The target is a bacterial protein containing a DtxR-type helix-turn-helix domain, a fold known from metal-dependent transcriptional regulators.

Target sequence: MPQKKQRSALGSSATVEDYLERILELINVKGYARVVDIAAALKISQASVTNMVQRLDGEGLLKYEKYRGLVLTTAGETLAMSACETVTR

Starting nanobody: QVKLQQSGGGLVQPGGSLRLSCAASESIRLFLAMGWYRQAPGNQRELVATILAGDKIEYADSVKGRFTISRDNAKNTVYLQMNNLEPGDTAVYYCNLKRLNSDGSSEDYWGQGTQVTVSS

The site was mostly helical, combining the target's nonpolar V16, L20, M52, L56, A75, L79 and A83 with charged E17, R55 and E59 and polar T74, T78 and S82. T15 and L61 lay in loops. Both chains are numbered sequentially, with no antibody numbering scheme. All structures and effects on binding described here were computed, and none was measured.

In the starting model, the nanobody's CDR1 set L30 against the target's E17 and L79, and L32 against E59 and L61. A53 in CDR2 met the target's A75 and L79. In CDR3, K98 formed a salt bridge and S106 a hydrogen bond with E59, L100 lay against V16, and D103 hydrogen-bonded to R55 through backbone. S102 touched T15 and made a backbone-to-backbone hydrogen bond with V16. Every substitution below was in the nanobody, and each mutant was built from and compared with the current lead, initially this design.

The first mutant, F31W in CDR1, was favored by the calculation. Both phenylalanine and tryptophan only grazed the target's L79, so direct contact did not explain the gain, although the larger ring might have supported the loop. This mutant became the current lead.

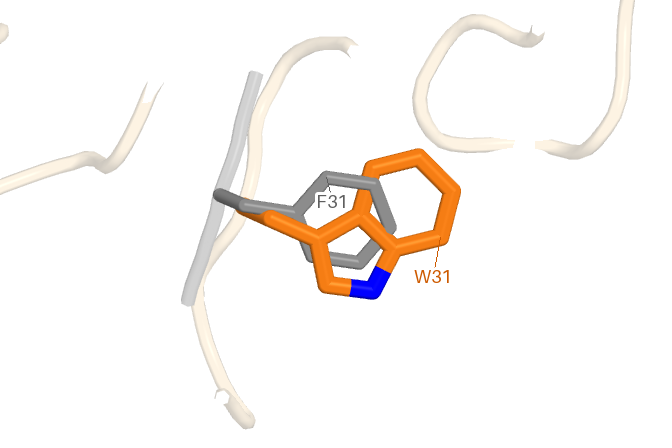
F31W is shown with the old side chain gray and the new one orange; target residues, blue in the close-ups, are too distant to be drawn here. Dashes in these pictures mark polar contacts in a single prediction; the text goes by what most predictions agree on, which may be fewer bonds.

S106G in CDR3 was strongly disfavored. Serine had hydrogen-bonded to the target's E59, and with glycine the nanobody could not be placed reliably. Losing the hydroxyl or loosening the loop may have been costly with this particular set of neighboring residues.

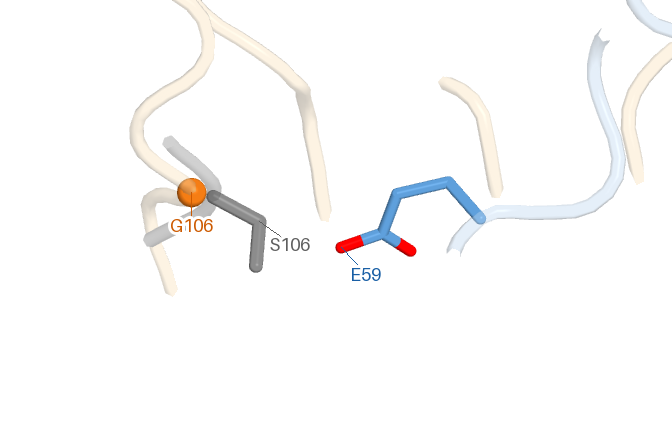
S106G is overlaid on the earlier design's pose beside the target's E59.

The calculation weighed heavily against G104D with S105W. G104 had skimmed the target's V16, M52 and R55, and S105 had brushed R55, but the mutant had no dependable binding geometry. A charge near nonpolar residues or a bulky ring in the loop could each have been responsible.

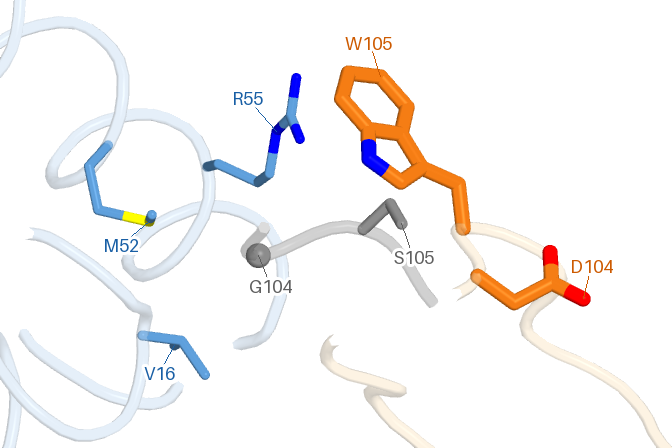
G104D and S105W are overlaid on the earlier pose, with the target's V16, M52 and R55.

Combining L100G and S106A was also sharply disfavored, leaving the placement uncertain. The pair removed both the leucine that covered the target's V16 and the hydroxyl that bonded to E59, so the cost could not be assigned to either alone.

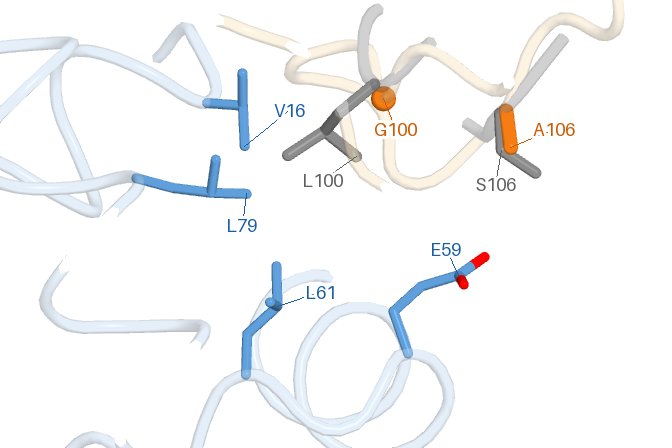
L100G and S106A are laid onto the earlier pose near the target's V16, E59, L61 and L79.

L32I together with R99K was favored. Isoleucine stayed against the target's E59 but lost L61, and neither arginine nor lysine at 99 held a steady contact. The nanobody's S102 also let go of T15. These losses did not explain the improvement, and neither substitution could be credited separately. Both were carried into the current lead.

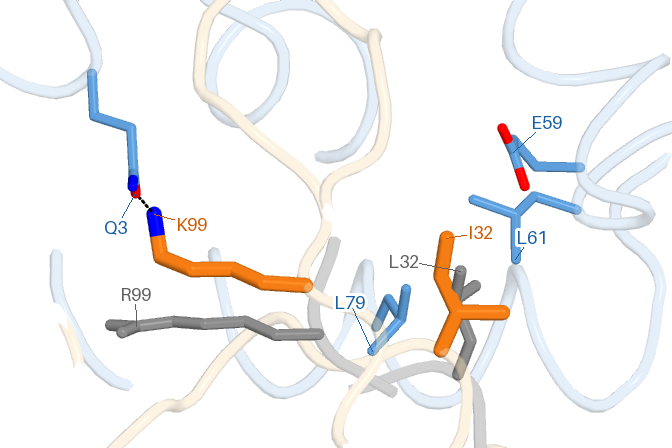
L32I and R99K appear with the target's Q3, E59, L61 and L79.

The next mutant, I32M with A53S, was disfavored by the calculation. Methionine reached the target's L61 as well as E59, while serine kept L79 but lost A75. A hydroxyl may have suited that nonpolar patch less well than alanine's methyl group, though methionine could also have been at fault. A new salt bridge from the nanobody's R29 to E17 did not offset the cost.

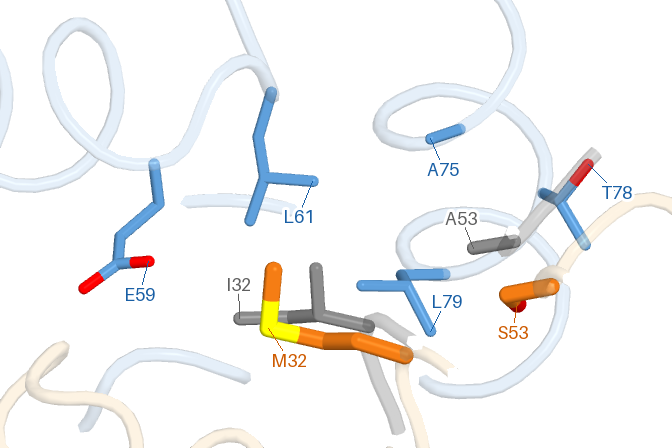
I32M and A53S are shown among the target's E59, L61, A75, T78 and L79.

Reverting position 31 with W31F was disfavored. Either ring again made only glancing contact with the target's L79. The mutant even gained contacts elsewhere, from R29 to the target's E17, I32 to L61 and S102 to T15. Tryptophan was thus preferred in two backgrounds, for reasons the contacts did not reveal.

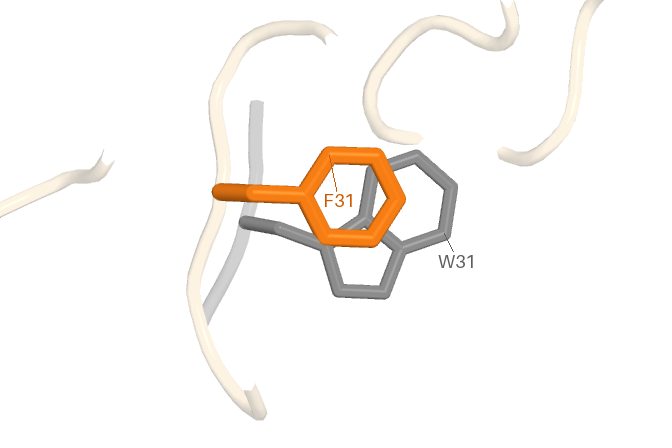
W31F is shown with no target residue near enough to draw.

K99Y came out strongly disfavored. Neither lysine nor tyrosine engaged the target steadily, so the contacts offered no explanation. An indirect effect of losing the positive charge, or of fitting a ring into CDR3, was possible.

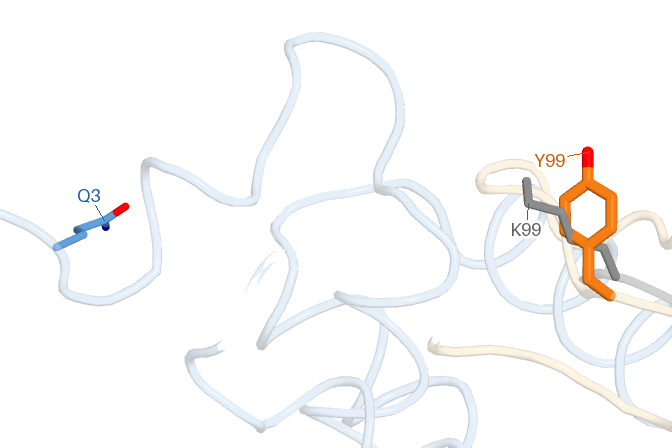
K99Y appears alongside the target's Q3.

The calculation disfavored S102Y. Tyrosine preserved the backbone hydrogen bond to the target's V16 and added contact with T15, while the nanobody's R29 paired with E17. The extra contact brought no net benefit, perhaps because a large ring was awkward so close to the target's backbone.

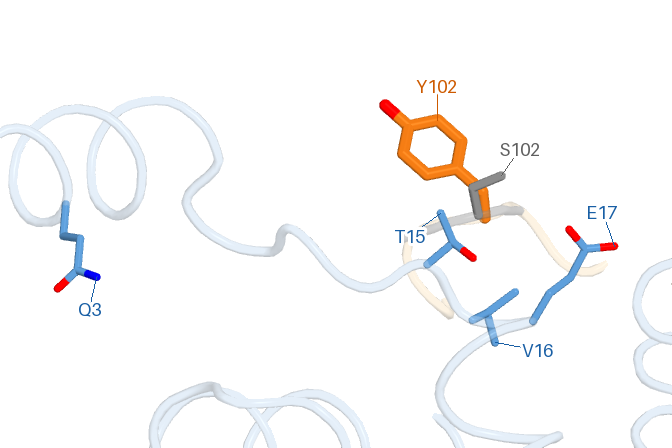
S102Y is drawn with the target's Q3, T15, V16 and E17.

E107F in CDR3 was essentially neutral. Neither side chain made a lasting target contact, consistent with a position outside the interface, and the substitution was not kept. The salt bridge from the nanobody's R29 to E17 appeared again, evidently no guarantee of improvement.

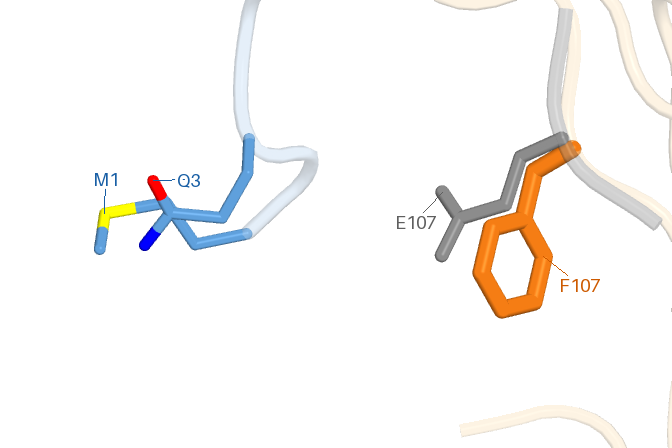
E107F is shown with the target's M1 and Q3.

Pairing K98R with S106K was heavily disfavored. K106 lay against the target's E59 and formed a salt bridge with it, but R98 lacked the bridge that K98 had made. The two positive side chains may have competed for one carboxylate. The surrounding contacts shifted too: the nanobody's I32 moved from E59 to L61, L100 lost L61, R29 reached T86 and S102 regained T15.

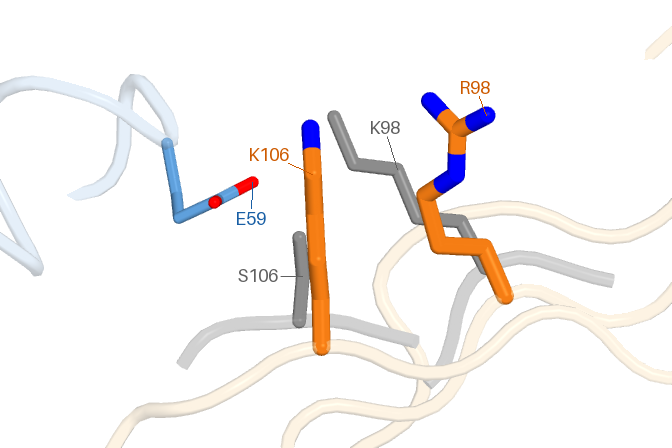
K98R and S106K are shown around the target's E59.

S105Q made little difference to the calculation. The longer glutamine rested against the target's R55, which serine had only brushed. Elsewhere, the nanobody's L100 gained L79 as A53 lost it, and R29 paired with E17. These changes apparently balanced out or mattered little, and the current lead kept serine.

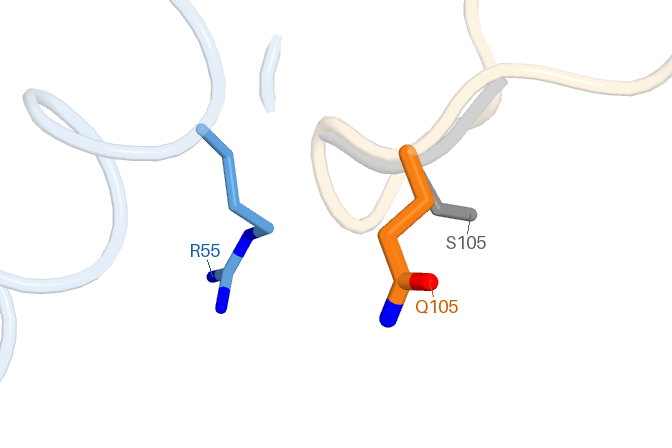
S105Q is drawn beside the target's R55.

G104V was disfavored by a wide margin and yielded no trustworthy placement. Glycine had sat lightly against the target's V16, M52 and R55. Since the aspartate-containing mutant had also fared badly, the likely issue was a lack of room for a side chain, or a backbone turn that needed glycine.

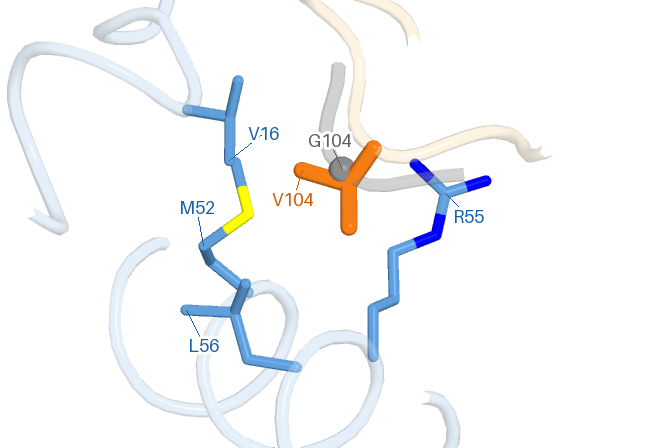
G104V appears with the target's V16, M52, R55 and L56.

The calculation disfavored the combination of G54Q in CDR2 and D103Q in CDR3. Q103 retained the backbone hydrogen bond to the target's R55, although it gave up a negative charge near that arginine. Q54 pressed against T74 and A75, where glycine had only skirted T74, A75 and T78. Meanwhile the nanobody's A53 lost both A75 and L79, I32 lost E59, and L100 gained L79. The added bulk may have pushed CDR2 off its patch.

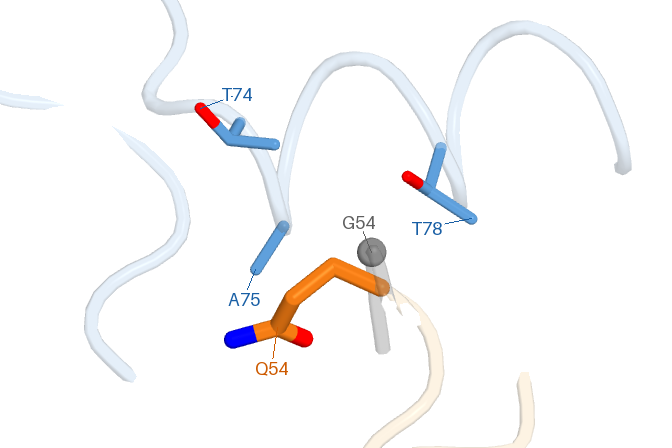
G54Q is shown against the target's T74, A75 and T78.

G54N with S102I was strongly disfavored, and the position of the nanobody became uncertain. Glycine had lain close to the target's T74, A75 and T78, and serine had bonded to the backbone of V16. Both substitutions added bulk at close approaches, so either could have disturbed the fit.

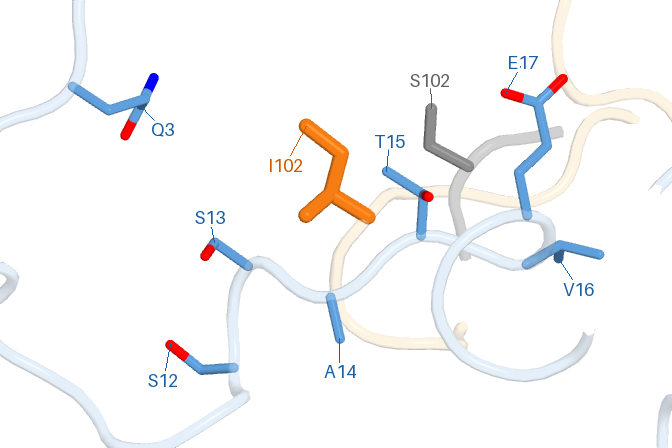
S102I is drawn with the target's Q3 and the stretch from S12 to E17.

K98R combined with S106G was favored by the calculation. R98 kept the salt bridge to the target's E59, and G106 hydrogen-bonded to that glutamate through its backbone. Glycine may have left room for the larger arginine, where lysine at 106 had interfered. Each substitution had previously appeared in a strongly disfavored mutant, showing how much context mattered, although L32I and R99K had also arrived since S106G was tried alone. The pair joined the current lead.

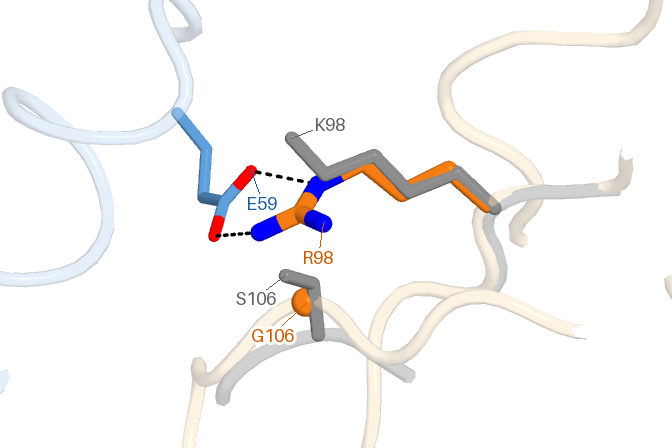
K98R and S106G are shown with the target's E59.

R29K with L100N was sharply disfavored, with no reliable model of the complex. In the current lead, R29 formed a salt bridge with the target's E17 and hydrogen-bonded to the backbone of S82 and A83, while L100 nestled against V16, L56 and L61. Lysine has fewer hydrogen-bond donors than arginine, and asparagine is a polar substitute in a greasy patch, so either loss was a plausible cause.

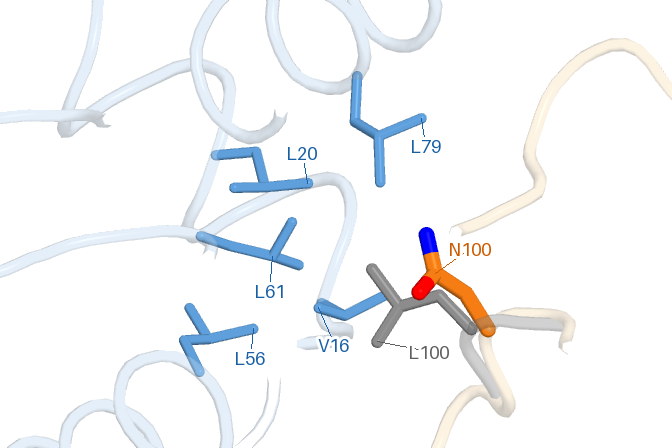
L100N is overlaid on the earlier pose among the target's V16, L20, L56, L61 and L79.

The double substitution A53T and D103T was disfavored. T53 still met the target's A75 and L79, and T103 kept the backbone hydrogen bond to R55. The unchanged contacts did not explain the result, though a hydroxyl in the nonpolar patch or the loss of charge near R55 might have contributed.

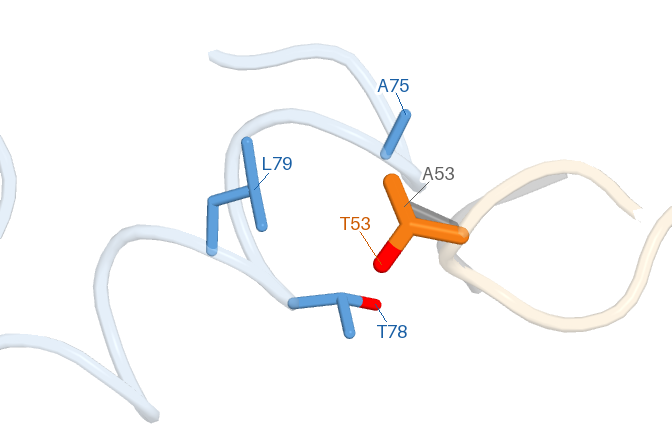
A53T is shown with the target's A75, T78 and L79.

For A53I with S102G, the calculation was again unfavorable. Isoleucine added the target's T78 to the contacts with A75 and L79, and glycine preserved the backbone bond to V16. Crowding at 53 or extra flexibility at 102 could have outweighed the added contact.

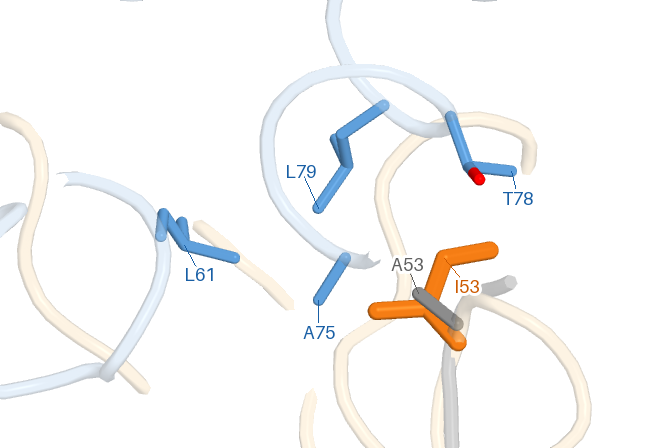
A53I appears with the target's L61, A75, T78 and L79.

The best design overall carried F31W, L32I, K98R, R99K and S106G. It was strongly favored over the starting nanobody, and its interface was predicted with confidence.

Final nanobody: QVKLQQSGGGLVQPGGSLRLSCAASESIRLWIAMGWYRQAPGNQRELVATILAGDKIEYADSVKGRFTISRDNAKNTVYLQMNNLEPGDTAVYYCNLRKLNSDGSGEDYWGQGTQVTVSS

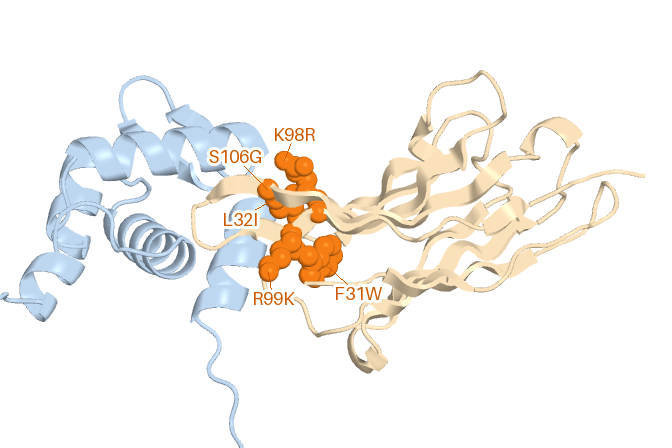
The final complex is shown with the target pale blue, the nanobody pale orange and the side chains that differ from the start as orange spheres.

For this target, the predictions favor nonpolar contacts flanked by two salt bridges. The nanobody's L100 covers the target's V16, L56 and L61, while L30 and a small A53 meet the helix bearing L79. R29 pairs with the target's E17, and R98 with E59, supported by I32 and the backbone of G106. Further backbone hydrogen bonds link the nanobody's G54, S102 and D103 to the target's T78, V16 and R55.

The predictions also favor tryptophan at 31 and lysine over tyrosine at 99, despite little direct contact, while 105 and 107 tolerated glutamine and phenylalanine, respectively. They argue against a side chain at 104 or a large one at 102. On the weaker evidence of paired substitutions, they also discourage enlarging 53 or 54, removing the leucine at 100 or the aspartate at 103, and crowding the target's E59 with a second positive charge at 106.